# Mutating a minibinder against a cupin domain-containing protein

The target is a cupin domain-containing protein from Betaproteobacteria.

Target sequence: MNKLLTLFAVLMAPTVVGSQSLAGANGVRSGITAAARHVFDDATMPGKEFRVLHTTYAPGGQNPKHYHPSHVVFYVLEGSGVWQEEGKDPVTLKPGESLHVRPGMVHAHRNASTTEQLVFLEFVIVDKGQRSTVPMR

Starting binder sequence: MTPEESERRFAAALARFLYRVLRPSAPEFTPEQREAYERLRRFIEAYERGANAPIPDFDEILRLLRRRLQARILRR

Predicted starting complex, target first:
């Protein structure tokens, strides 16, 4: 199922009043390295798997507007990052802090630093074989 | 499934993961870390019984267990 049609028609057009100047919202995806560290099945989640991703953003690294089809918890281990859901104020996360993003919420996030890396974990349930992130194109 | 049920299932999966991955470190927990760890256990058990227990404060739990979790996931 391709989300490109919905992205073209609706989300790229709205003029939004408020704090929509999201870091990386209209930028280029850059400076990101990610790896799955743990993947496991659970009998209570047939057809799905729980993933733990280890993600590093280089200084200035960013991921523009995207969403997740499932719940995601972001958990910062090192550095500092800015997360912003569309239509909401940005949230800065520091080591030990986390943020829950609910399914379908369009957001972006970036490294807050131009000199130090940002390292975080992502906890997510996804359908087996599916990506955890859907870009806005 | 309702959004509330979906969130509780996710919370249970996260709690199970944290409980499992941190278990080898448990003998070394501080009292605060032990309490956070036991909150995971209690939630998992309640969820498995079908009880409507409150979802734990994962932001607080993850903050308290940060160094332990880093050691378990990122160790080389």
């Amino acid at each position: 199922m391709n989300k490109l049609l919905t992205l073209f028609a609706v989300l790229m057009a709205p003029t939004v009043v408020g704090s929509q100047s999201l870091a990386g919202a209209n930028g280029v995806r850059s400076g990101i390295t990610a790896a799955a560290r743990h993947v496991f099945d659970d009998a209570t989640m047939p057809g799905k798997e729980f993933r733990v991703l280890h993600t590093t953003y280089a200084p200035g690294g960013q991921n523009p507007k995207h969403y997740h089809p499932s719940h995601v918890v972001f958990y910062v281990l090192e550095g500092s990052g800015v997360w912003q859901e569309e239509g909401k104020d940005p949230v800065t996360l520091k080591p030990g802090e986390s943020l829950h993003v609910r399914p379908g919420m369009v957001h972006a996030h970036r490294n807050a630093s131009t000199t130090e890396q940002l390292v975080f974990l992502e906890f997510v349930i996804v359908d087996k074989g599916q990506r955890s992130t859907v870009p806005m194109r | 499934m309702t959004p509330e049920e979906s969130e509780r299932r996710f919370a249970a999966a996260l709690a199970r993961f944290l409980y499992r991955v941190l278990r080898p470190s448990a003998p070394e927990f501080t009292p605060e870390q032990r309490e956070a760890y036991e909150r995971l256990r209690r939630f998992i058990e309640a969820y498995e019984r079908g009880a409507n227990a409150p979802i734990p404060d994962f932001d607080e739990i993850l903050r308290l267990l940060r160094r332990r979790l880093q050691a378990r996931i990122l160790r080389r």

Every structure and outcome here is a computed prediction, not a laboratory measurement.

## F10Q/A13V

Should F10Q/A13V go into the affinity-maturation round? No; predicted binding falls sharply, and the candidate cannot be placed reliably. In the parent sequence, the binder's first helix sets F10 against target H71, V72, V73, F123, V124 and I125, and A13 against target M45 and F50. Polar glutamine may suit this largely hydrophobic patch poorly, but valine could share the blame.

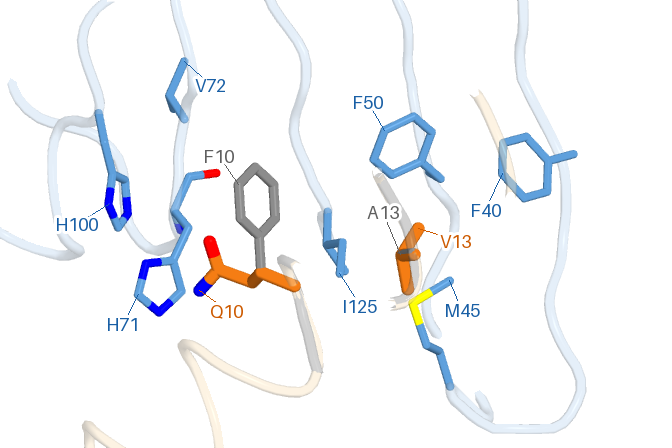
F10Q/A13V overlaid on the parent's pose near target F50, H71 and I125, with old side chains gray, new ones orange and target residues blue. Here and below, any dashes link polar atoms that lie close in one sampled model; the description keeps to bonds found in a majority of the models.

## L62V/I73L

Is L62V/I73L tolerated without loss of affinity? No, predicted affinity drops. On the binder's third helix, V62 keeps leucine's contacts with target Y75, while L73 retains target H38 and L121 but loses R37. Binder D59 also loses its hydrogen bond to the target S98 backbone. Either change in shape may loosen the fit.

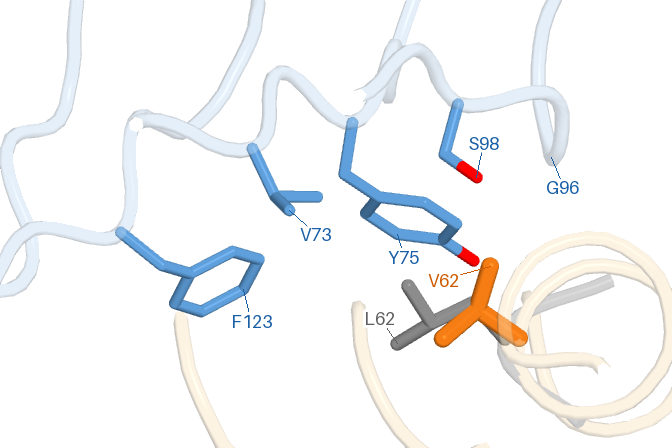
L62V beside target Y75, S98 and F123.

## E7N

Is E7N something I'd regret ordering? Probably; predicted binding gets worse. Binder E7 lies against target H71 and H100 and forms a salt bridge with R102. Asparagine keeps only a hydrogen bond to R102, perhaps because it is too short to cover the histidines.

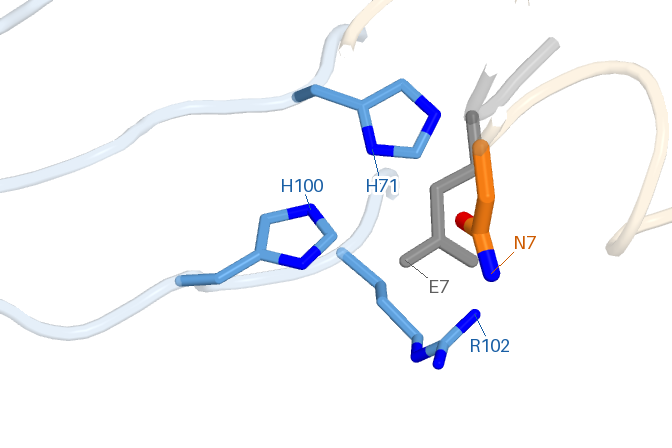
E7N with target H71, H100 and R102.

## F10R

Does F10R make the binder–target association less stable? Yes, the modelled association is far less stable, with no dependable pose. Arginine brings a charge to the patch around target V73, F123 and I125, where burying it would likely be costly.

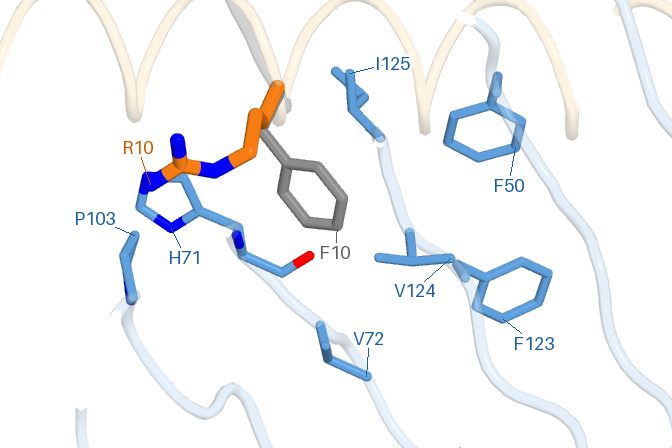
F10R superimposed on the parent's pose near target V73, F123 and I125.

## F10L

Should F10L go into the affinity-maturation round? No; it is predicted to undermine binding severely, again leaving the pose uncertain. Leucine is hydrophobic, so that property alone seems insufficient. The site appears to need a broad, flat ring.

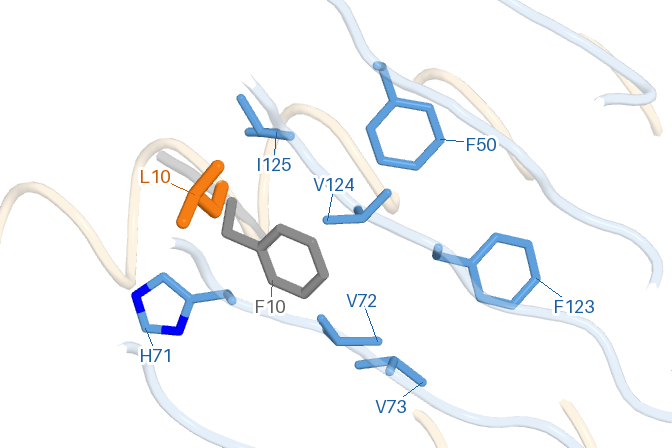
F10L overlaid on the parent's pose near target H71, V73 and F123.

## L14A/Q70L

Is L14A/Q70L tolerated without loss of affinity? No, computed affinity falls steeply, and no convincing complex emerges. Binder L14 normally meets target F50 and F123, while Q70 rests on target L77. Alanine could leave a hydrophobic gap, although neither mutation is tested alone.

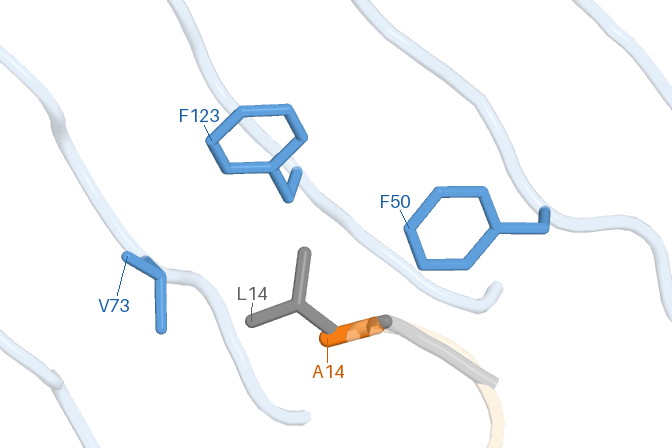
L14A superimposed on the parent's pose beside target F50, V73 and F123.

## F10Y/R16K

Is F10Y/R16K something I'd regret ordering? Not really; predicted binding is about unchanged, and the parent sequence stays. Tyrosine preserves the ring and most of its contacts, adding hydrogen bonds to the backbone of target V73 and F123. Lysine maintains arginine's salt bridge with target D42.

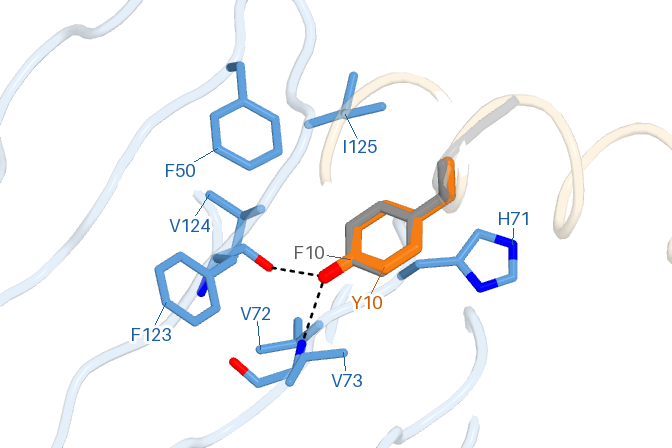
F10Y among target H71, V73, F123 and I125.

## R9Q

Does R9Q make the association less stable? No, it is predicted to become much more stable. Binder R9 touches target M45 but sits close to the positive K48. Glutamine keeps the M45 contact and hydrogen-bonds to the target T44 backbone. Relief of charge repulsion and the new bond plausibly explain the gain. This candidate becomes the parent sequence.

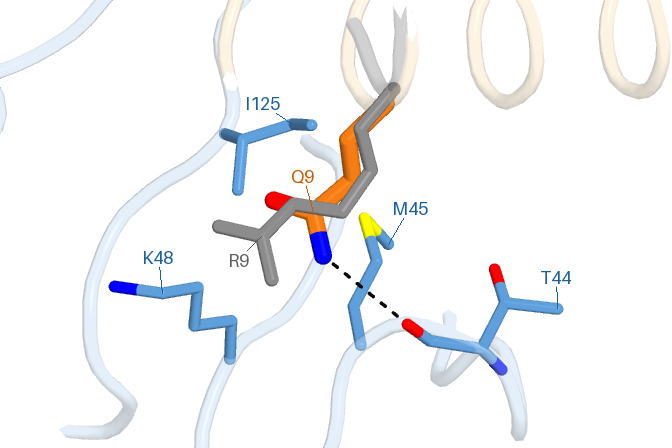
R9Q near target T44, M45 and K48.

## L62W

Should L62W go into the affinity-maturation round? It is optional; modelled binding is essentially unaffected, and the parent sequence stays. Tryptophan keeps leucine's hold on target Y75 and also reaches F123. The binder gains hydrogen bonds to target R37 and H38 but loses one to S98, so the changes may cancel.

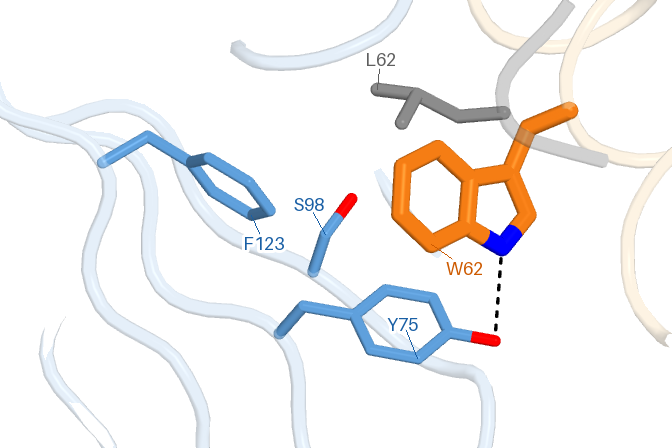
L62W beside target Y75, S98 and F123.

## A13E/L62T

Is A13E/L62T tolerated without loss of affinity? No, predicted affinity is much lower. Glutamate retains alanine's contacts with target M45, F50 and I125 and hydrogen-bonds to T44, but brings negative charge near D42. T62 loses the hydrogen bond from its backbone to target Y75. Either effect could be responsible.

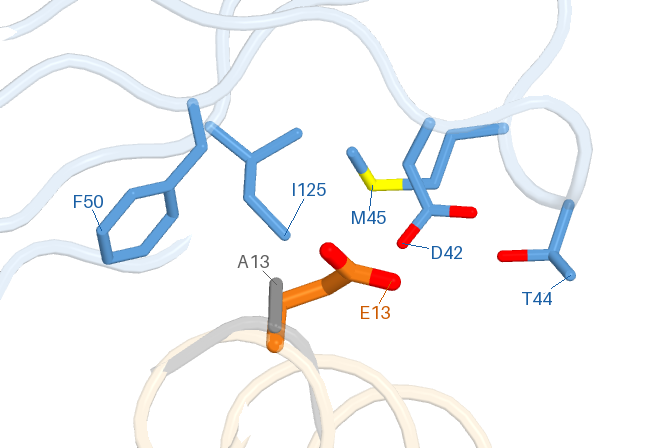
A13E near target D42, T44, M45 and F50.

## F17Y/L74N

Is F17Y/L74N something I'd regret ordering? No, it improves predicted binding. Y17 preserves phenylalanine's contacts with target H38, F40, F50, V52 and F123 and adds a hydrogen bond to H38. N74 gives up leucine's contact with target H54. The new bond is a plausible cause, but the mutations are not separated. Both enter the parent sequence.

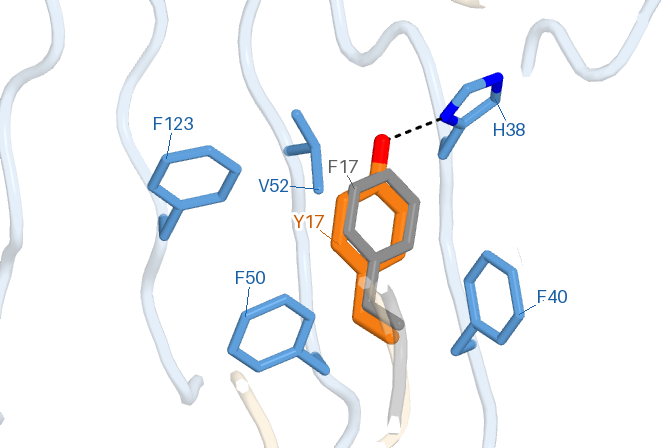
F17Y among target H38, F40, F50, V52 and F123.

## F10L/Y17W

Does F10L/Y17W make the association less stable? Yes, it is far less stable in the model, and the binder shifts. L10 loses target V72, V73 and F123, while W17 loses all contact with target H38. Leucine's earlier result makes it a suspect, though tryptophan may add to the damage.

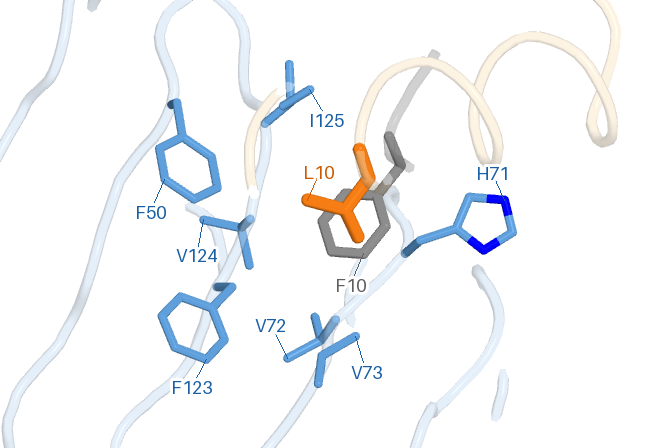
F10L with target V72, V73 and F123.

## R66Y/Q70K

Should R66Y/Q70K go into the affinity-maturation round? Yes; it is predicted to boost binding. Y66 keeps arginine's contacts with target P95 and G96 and trades Y75 for L77, hydrogen-bonding to that residue's backbone. K70 leans on target L77 as glutamine did. A rigid ring may suit this surface, though lysine could contribute. The pair joins the parent sequence.

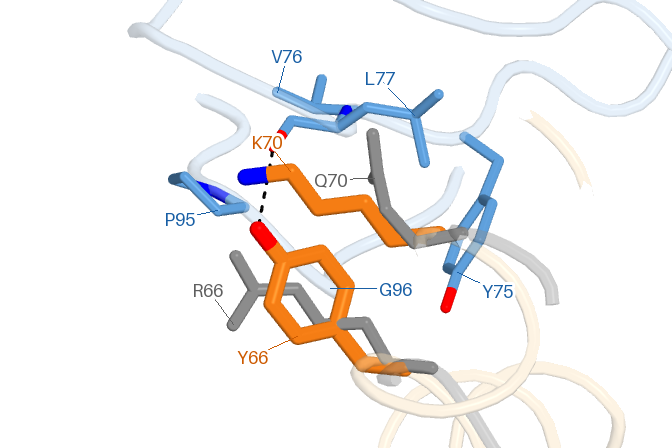
R66Y/Q70K beside target Y75, L77, P95 and G96.

## F10Y/R72E

Is F10Y/R72E tolerated without loss of affinity? Yes, with predicted affinity about level, so the parent sequence stays. Y10 again bonds to the backbone of target V73 and F123, but loses F50 and V124. Binder position 72 only grazes target R37 with either charge, which may explain why reversal brings no evident benefit.

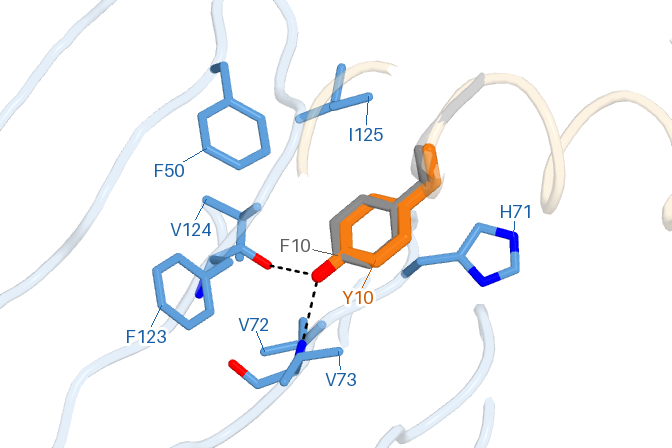
F10Y near target F50, V73, F123 and V124.

## L69D/R76K

Is L69D/R76K something I'd regret ordering? Probably; computed binding weakens and the pose moves. Binder L69 rests on target Y75, whereas aspartate finds no lasting partner. K76 no longer sits near target R37 as the like-charged arginine did. Losing the hydrophobic contact may outweigh that relief.

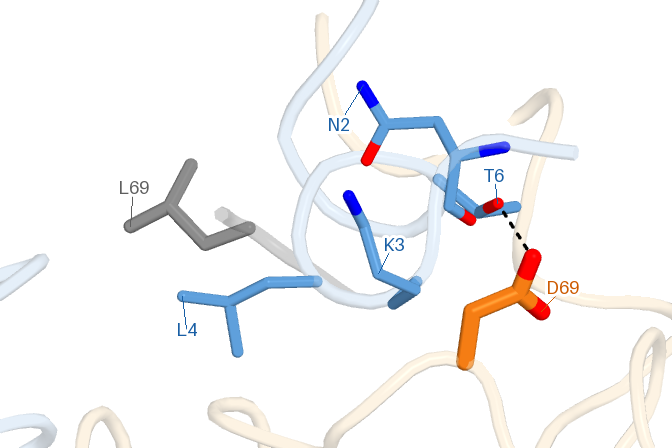
L69D, with the old binder overlaid on the new pose, and target N2, K3, L4 and T6.

## E7Y/R16K

Does E7Y/R16K make the association less stable? No, predicted stability is about the same, and the parent sequence stays. Y7 loses the salt bridge to target R102 but still covers H71 and H100. K16 keeps target D42 while losing a hydrogen bond to T44. Set beside E7N, this suggests that reaching the histidines matters more than charge at position 7.

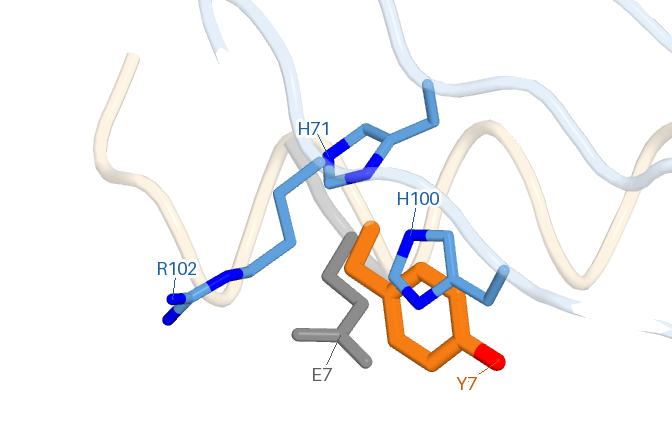
E7Y with target H71, H100 and R102.

## E7N/Y66M

Should E7N/Y66M go into the affinity-maturation round? No; it is expected to weaken binding, and the binder changes position. N7 loses the salt bridge to target R102 and only brushes H71 and H100. M66 touches target Y75, L77 and L121 but gives up P95, G96 and the L77 backbone bond. E7N is unfavorable alone, so methionine's share is unclear.

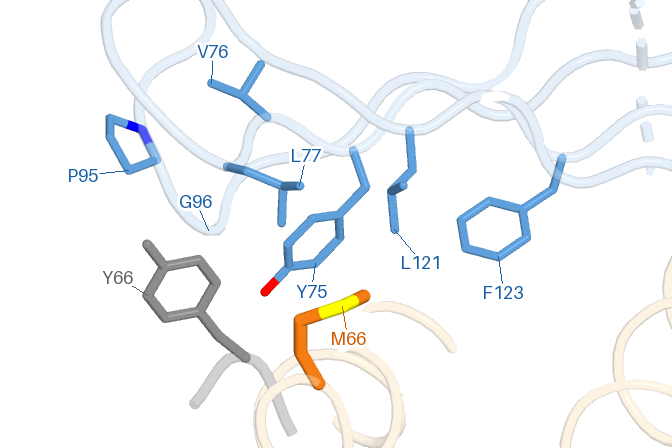
Y66M near target Y75, L77, P95, G96 and L121.

## What this target wants from a binder

The best design carries R9Q/F17Y/R66Y/Q70K/L74N. Its modelled interface is confident, and its predicted binding is far better than that of the starting binder.

Final binder sequence: MTPEESERQFAAALARYLYRVLRPSAPEFTPEQREAYERLRRFIEAYERGANAPIPDFDEILRLLYRRLKARINRR

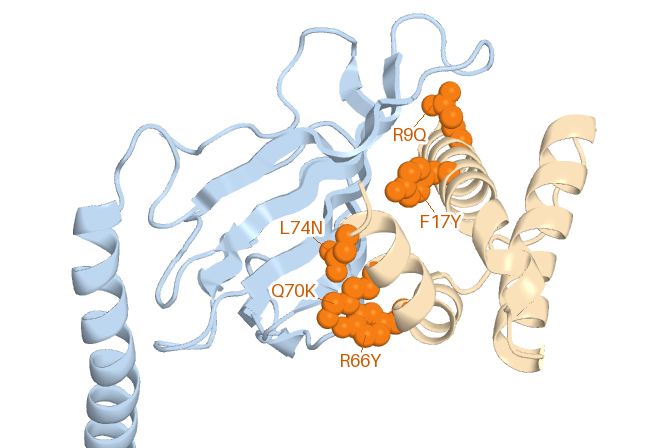
The final complex, with the target pale blue, the binder pale orange and side chains that differ from the start as orange spheres.

On the binder's first helix, the predictions favor phenylalanine or tyrosine at position 10, against target V73, F123 and I125. They favor neutral glutamine at 9, near target K48, and a side chain at 7 long enough to reach target H71 and H100. Evidence from paired mutations supports a small A13, a hydrophobic L14, a positive residue at 16 facing target D42, and Y17 bonded to target H38.

On the third helix, the predictions favor leucine or tryptophan at 62 and leucine at 69, both against target Y75. They also favor Y66 with K70 beside target L77, and retaining I73 near target R37 and L121.

The clearest things to avoid are leucine or arginine at binder position 10, arginine at 9 and asparagine at 7. Acidic residues at 13 or 69 and small branched ones at 62 also look unfavorable, though each is seen only alongside another mutation.